Student: Which surface does this 67-residue minibinder cover on its target, 2-oxoglutarate synthase from Thermodesulfobium?

Target: MTKELRFAGTGGQGLILAAIIYAEAALNEGHRVLQSQSYGPESRGGASKADCIISDTEIDYPKVYLADFLLAMSQKAYDKYKSDVKKGAVILFDSTYVEAEKREENVVYFSAPISKTVRDKIGKELASNIAALGTISVVYPLISEETLLNAILNRVPKATIELNKSAFDIGKQLGKEILEAKGSIEFVF

Starting binder: MTKEEAFEKLKKNAPRITFEEAKDAIDIALSGIIEEGSILRFLKKSFTIYIEKTEEGVSIFAIPENV

Structure prediction before any mutation:
Amino acid sequence: MTKELRFAGTGGQGLILAAIIYAEAALNEGHRVLQSQSYGPESRGGASKADCIISDTEIDYPKVYLADFLLAMSQKAYDKYKSDVKKGAVILFDSTYVEAEKREENVVYFSAPISKTVRDKIGKELASNIAALGTISVVYPLISEETLLNAILNRVPKATIELNKSAFDIGKQLGKEILEAKGSIEFVF
Amino acid sequence: MTKEEAFEKLKKNAPRITFEEAKDAIDIALSGIIEEGSILRFLKKSFTIYIEKTEEGVSIFAIPENV
């Protein structure tokens, strides 16, 4: 098994931390893991990304070209990376900031107002990256919820543990709502 | 840089690292296919191997992890 994940958004949304947390959780479940990101001129003022390659075999390449899973937390990131996905890929996007008007048949699209919901319930959007991990644990259950939560609590500052637990729970609830709506939609096809 | 030199750099901060633990990271660091501006993290149980590609070349090093 090899899965390639991309966490994309704008700088300051904590996507590198989210990718590192996800990578640690995958390692704790016994996978080989390469986490990567780019720094430099192309990241300033535009879309940024952090990737995970998760594999049960040797990882012999450094870059995700076509992702199995894309998290898009900004419109620029969605627009830049929406086509860099495999057939059968899953795209989760934060509908607070992202509109996905044109969609491909061979890609599964999930959406939730992740940042808005975190802001409304917690008062801070800074934990939106952790809420996104909560949603991922439900809609793309490659790594167990428990292992992912443990990795979160190992990486966030101790003063923020309760905040991040709440954000993770908000994200999980949004994921459950996505699956309920998805089931209704898939019944038509 | 040679495979041996890369391995010695890793042993500076991860003295118990084995070749098997380092092989995939070393092979990629020496491959010439890493894009400039990239940071790669190969996660292992007690350390992480970092590879960074800059205009000046490729750096490889280990950082111990709290486990």
């Amino acid at each position: 098994m090899t899965k390639e994940l991309r966490f994309a958004g704008t700088g300051g949304q904590g996507l590198i931390l989210a990718a590192i947390i996800y990578a640690e959780a995958a390692l704790n479940e016994g996978h080989r893991v390469l986490q990567s990101q780019s720094y430099g001129p192309e990241s300033r003022g535009g879309a940024s990304k952090a990737d995970c390659i998760i594999s049960d075999t040797e990882i012999d390449y450094p870059k995700v070209y076509l992702a199995d899973f894309l998290l898009a937390m900004s419109q620029k990131a969605y627009d830049k990376y929406k086509s860099d996905v495999k057939k059968g890929a899953v795209i989760l996007f934060d509908s607070t900031y992202v509109e996905a008007e044109k969609r491909e048949e061979n890609v599964v699209y999930f959406s939730a107002p992740i940042s808005k919901t975190v802001r409304d319930k917690i008062g801070k959007e800074l934990a939106s990256n952790i809420a996104a991990l909560g949603t991922i644990s439900v809609v793309y259950p490659l790594i167990s919820e428990e292992t992912l939560l443990n990795a979160i609590l190992n990486r966030v500052p101790k003063a923020t543990i309760e905040l991040n637990k709440s954000a993770f729970d908000i994200g999980k609830q949004l994921g459950k709502e996505i699956l309920e709506a998805k089931g209704s939609i898939e019944f038509v096809f | 840089m040679t495979k041996e030199e890369a391995f010695e750099k890793l042993k500076k901060n991860a003295p118990r690292i084995t070749f098997e633990e380092a092989k995939d990271a070393i092979d990629i660091a020496l491959s010439g296919i890493i894009e400039e501006g990239s940071i790669l993290r190969f996660l292992k149980k007690s350390f992480t191997i970092y590879i960074e590609k800059t205009e000046e070349g490729v750096s490889i090093f280990a950082i111990p992890e709290n486990v």

Tutor: It covers an exposed strand, which pairs with the binder's first strand, and the helices and loops alongside. All structures and binding changes here are computed, not measured. Each variant is compared with the template, the best design so far.

Student: What happens with isoleucine 39 to alanine, leucine 40 to isoleucine and arginine 41 to leucine?

Tutor: Predicted affinity falls sharply. The strands still pair, but binder position 39 stops packing against target Gln37, position 40 leaves Ser36, and position 41 loses Ile20 and its side-chain hydrogen bonds to Gln35 and Gln37. Backbone pairing alone seems insufficient.

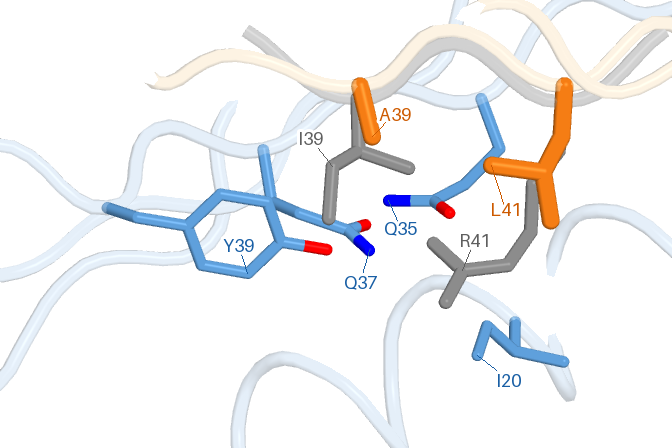
Arginine 41 to leucine and isoleucine 39 to alanine (old gray, new orange) near target Ile20, Gln35, Gln37 and Tyr39 (blue). Dashes in these pictures mark polar contacts in a single prediction; the text counts only contacts that most of the models share.

Student: And isoleucine 34 to leucine, arginine 41 to tyrosine and glutamate 65 to aspartate?

Tutor: The predicted effect is strongly negative, and no reliable binding arrangement emerges. The original residues meet target Pro62, the two glutamines and Arg155, respectively; no single replacement can be blamed.

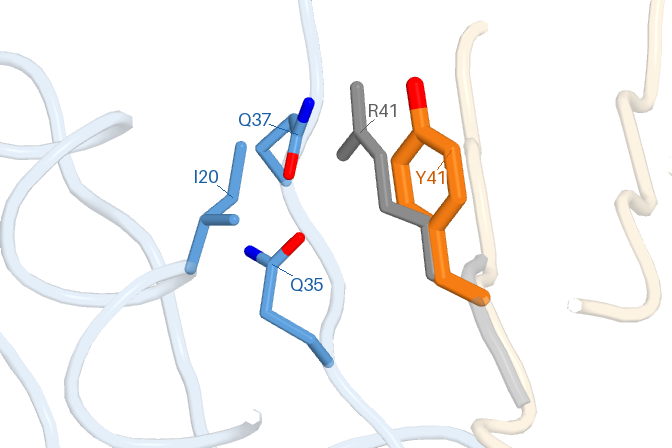
Arginine 41 to tyrosine near target Ile20, Gln35 and Gln37.

Student: What about aspartate 24 to glutamate, isoleucine 33 to glutamate and glutamate 36 to valine?

Tutor: Predicted affinity rises, making this the template. On the binder's second helix, the longer Glu24 keeps target Glu58 while adding a salt bridge to Arg32 and a hydrogen bond to Ile59's backbone. That reach may help, though the loop replacements could contribute: binder position 33 still meets target Pro62, while 36 has no stable partner.

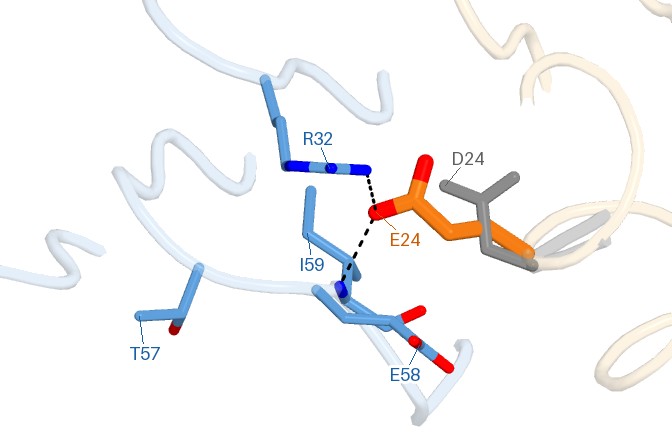
Aspartate 24 to glutamate near target Arg32, Glu58 and Ile59.

Student: Isoleucine 34 to valine, serine 38 to threonine and leucine 43 to phenylalanine?

Tutor: They are predicted to be tolerated, without gain, so the template stays. Binder Phe43 keeps target Ala23 and Glu24 and adds Ile20, Leu27 and Gln35, while the other two keep their partners. The wider packing doesn't explain the tie.

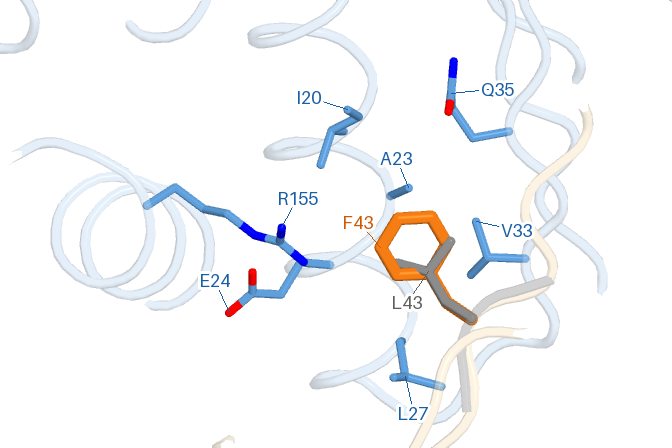
Leucine 43 to phenylalanine near target Ile20, Ala23 and Leu27.

Student: How about isoleucine 28 to asparagine, lysine 53 to phenylalanine and threonine 54 to phenylalanine?

Tutor: This variant is predicted to destabilize the complex greatly. The binder's helical Ile28 lies against target Ile59 through Pro62; polar asparagine hydrogen-bonds to Ile59's backbone but packs only against Pro62. Binder positions 53 and 54 stop grazing target Tyr39, and the binder shifts, perhaps through lost hydrophobic support.

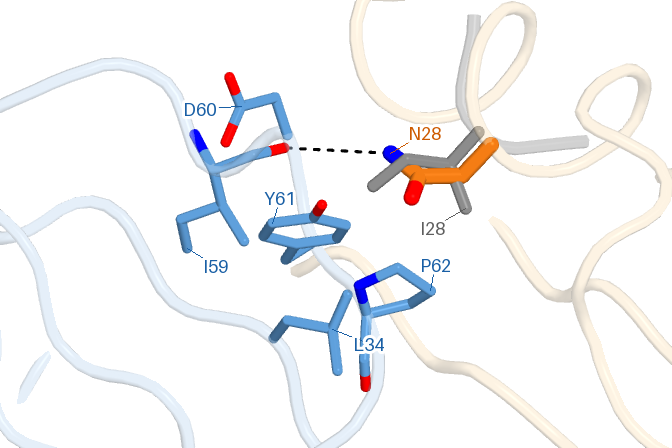
Isoleucine 28 to asparagine near target Ile59 through Pro62.

Student: Glutamate 24 to threonine with leucine 43 to valine?

Tutor: Predicted affinity is much lower. Threonine contacts target Glu58 and Asp60 but loses Arg32 and Ile59, while valine trades target Ala23 and Glu24 for Leu27. Both may be too short.

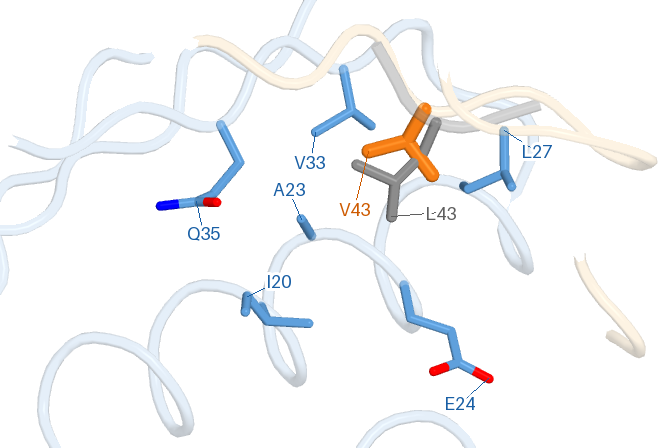
Leucine 43 to valine near target Ala23, Glu24 and Leu27.

Student: And glutamate 33 to methionine with leucine 40 to serine?

Tutor: The pair is predicted to be very damaging, leaving the binder's placement uncertain. Template Leu40 nestles among target Leu34, Ser36 and Pro62, a space that small, polar serine probably cannot fill. Methionine, replacing another neighbor of Pro62, may also matter.

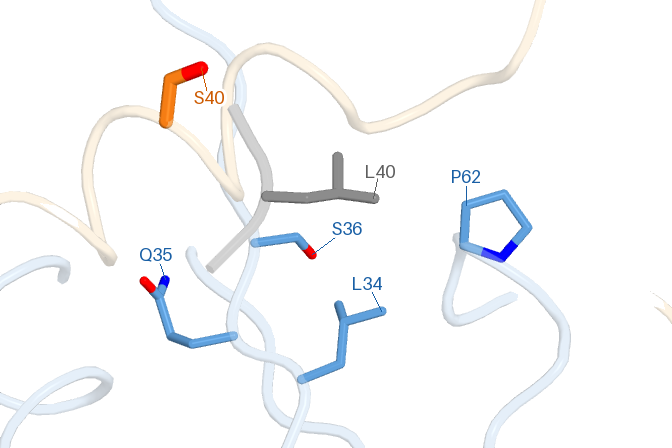
Leucine 40 to serine, overlaid on the template's pose, near target Leu34, Ser36 and Pro62.

Student: What of leucine 43 to phenylalanine with phenylalanine 61 to glutamate?

Tutor: This is predicted to stabilize the complex and becomes the template. The ring again extends leucine's contacts to target Ile20, Leu27 and Gln35. Binder position 61, on the third strand, has no lasting target contact either way. Since Phe43 ties in other company, it cannot take sole credit.

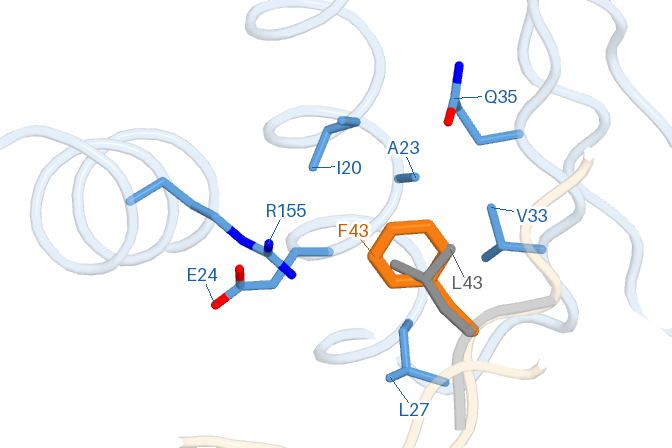
Leucine 43 to phenylalanine near target Ile20, Leu27 and Gln35.

Student: Phenylalanine 19 to tyrosine, serine 38 to threonine and threonine 54 to aspartate?

Tutor: Predicted affinity holds steady, and so does the template. Binder position 19 remains off the interface, while 38 and 54 still only brush the target around Tyr39.

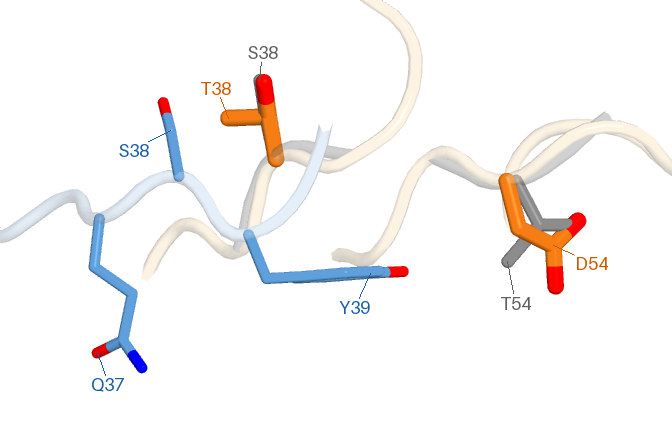
Serine 38 to threonine and threonine 54 to aspartate near target Gln37 through Tyr39.

Student: How do glycine 37 to isoleucine and lysine 45 to leucine fare?

Tutor: Predicted affinity falls steeply, with no trustworthy structure to inspect. Binder Gly37 shares a backbone hydrogen bond with target Tyr39, whereas Lys45 only skims target Leu27. A branched side chain replacing glycine might obstruct strand pairing.

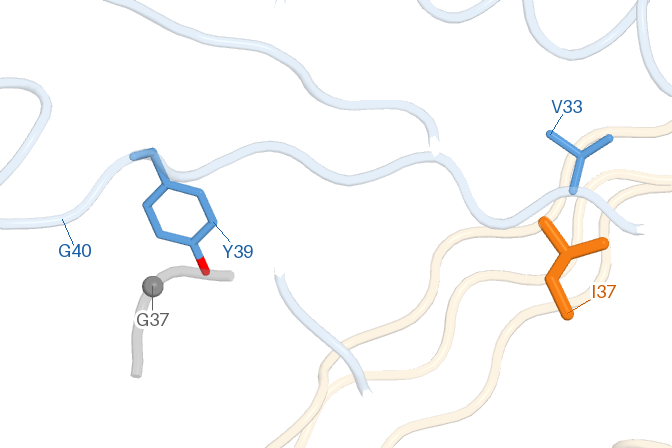
Glycine 37 to isoleucine, overlaid on the template's pose, near target Tyr39 and Gly40.

Student: Lysine 9 to isoleucine, serine 38 to threonine and glutamate 65 to lysine?

Tutor: The predicted effect is neutral, so none is kept. Binder Lys65 removes a negative charge near target Glu24 but merely grazes Leu27. Binder position 38 stays peripheral, and 9 stays off the interface.

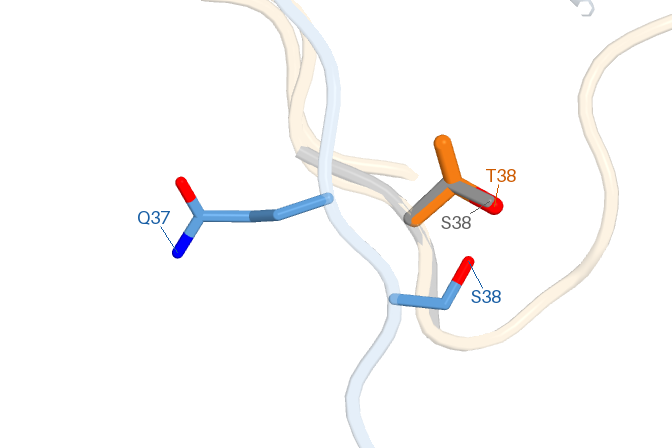
Serine 38 to threonine near target Gln37 and Ser38.

Student: What about glutamate 20 to threonine, leucine 40 to tryptophan and phenylalanine 42 to tyrosine?

Tutor: Together they are predicted to be highly damaging. Tryptophan loses target Leu34 and reaches Lys63, suggesting it is too bulky for leucine's place. Tyrosine retains Leu34, threonine loses a faint contact with target Arg32, and binder Lys23's salt bridge to target Glu58 disappears.

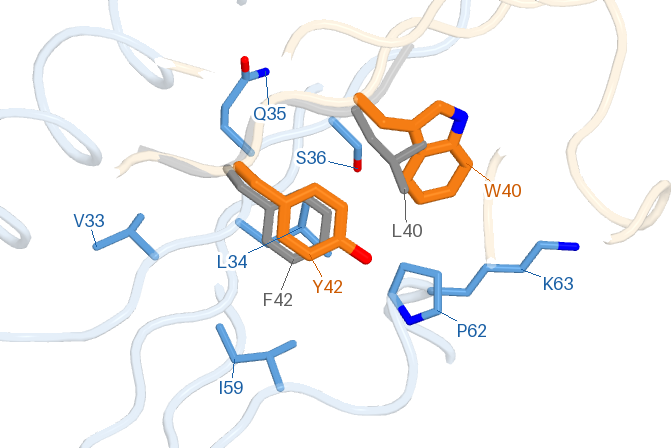
Leucine 40 to tryptophan and phenylalanine 42 to tyrosine near target Leu34, Pro62 and Lys63.

Student: Serine 38 to threonine with glutamate 52 to aspartate?

Tutor: Predicted affinity is about the same, and the template stands. Aspartate, on the second strand, preserves packing and hydrogen bonding with target Tyr39, and threonine remains marginal. New backbone hydrogen bonds nearby bring no evident benefit.

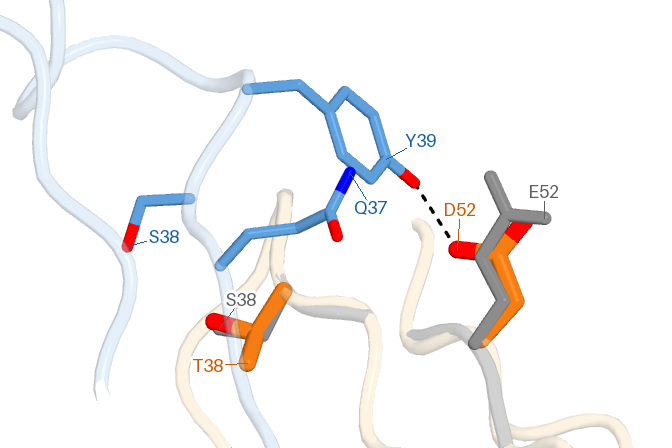
Serine 38 to threonine and glutamate 52 to aspartate near target Gln37 through Tyr39.

Student: And phenylalanine 43 to asparagine with lysine 45 to leucine?

Tutor: The predicted effect is negative. Asparagine keeps the backbone bond to target Val33, but of the ring's packing partners only Leu27 remains. Binder Leu45 now rests against that residue too, apparently without compensating.

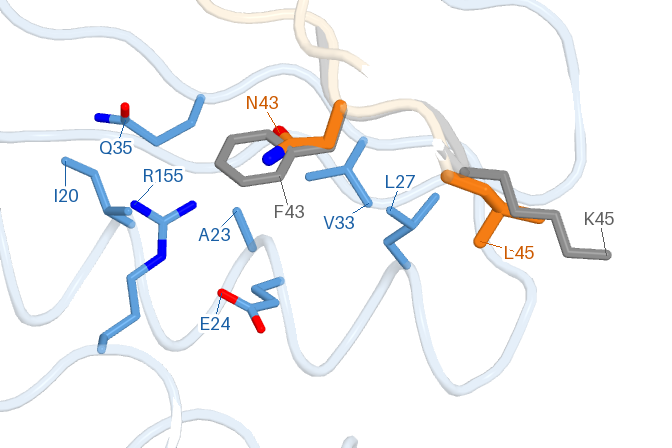
Phenylalanine 43 to asparagine and lysine 45 to leucine near target Ala23, Leu27 and Val33.

Student: Glutamate 24 to tyrosine with arginine 41 to glutamate?

Tutor: Predicted affinity is far lower, and the binder cannot be placed reliably. Tyrosine cannot preserve the salt bridge to target Arg32, and glutamate probably cannot reproduce arginine's hydrogen bonds to target Gln35 and Gln37.

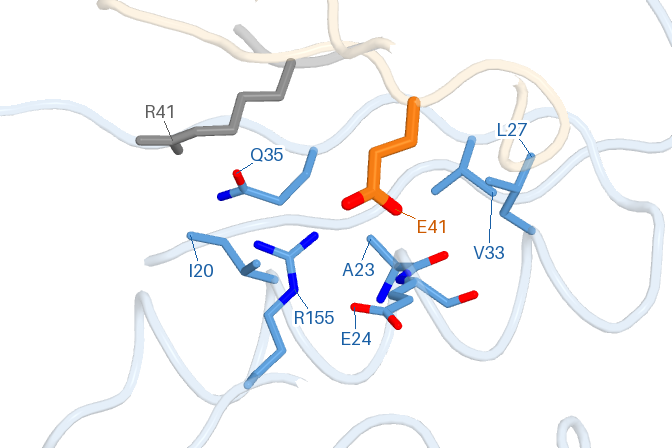
Arginine 41 to glutamate, overlaid on the template's pose, near target Ile20, Glu24 and Gln35.

Student: Which design comes out best?

Tutor: The one combining aspartate 24 to glutamate, isoleucine 33 to glutamate, glutamate 36 to valine, leucine 43 to phenylalanine and phenylalanine 61 to glutamate. Its interface is confidently modelled, and its predicted affinity is higher than the starting binder's.

Final binder: MTKEEAFEKLKKNAPRITFEEAKEAIDIALSGEIEVGSILRFFKKSFTIYIEKTEEGVSIEAIPENV

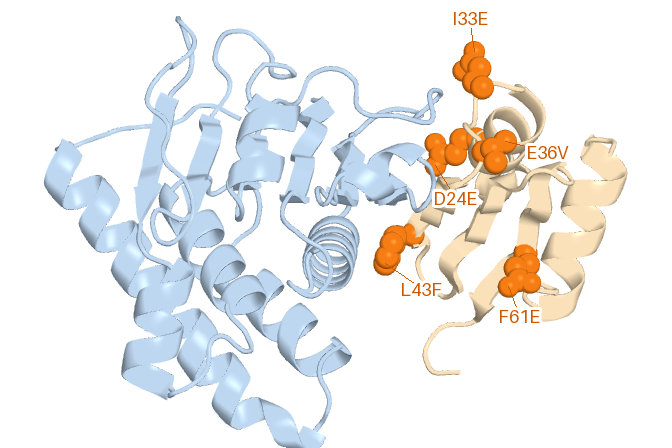
The final complex, target pale blue and binder pale orange, with replaced side chains as orange spheres.

Student: So what does this target want?

Tutor: The predictions favor a binder strand paired with the target's, carrying glycine at 37, isoleucine at 39, a medium-sized hydrophobic leucine at 40, a hydrogen-bonding arginine at 41 and a large hydrophobic residue at 43. On the binder's helix, they favor glutamate at 24, reaching target Arg32, and nonpolar isoleucine at 28 against the target loop. Binder positions 38 and 52 accept conservative replacements.

They disfavor bulk at 37, very small or very large residues at 40, losing Arg41, shortening 24, and small or polar residues at 28 and 43. Because replacements always come in groups here, each preference remains an inference.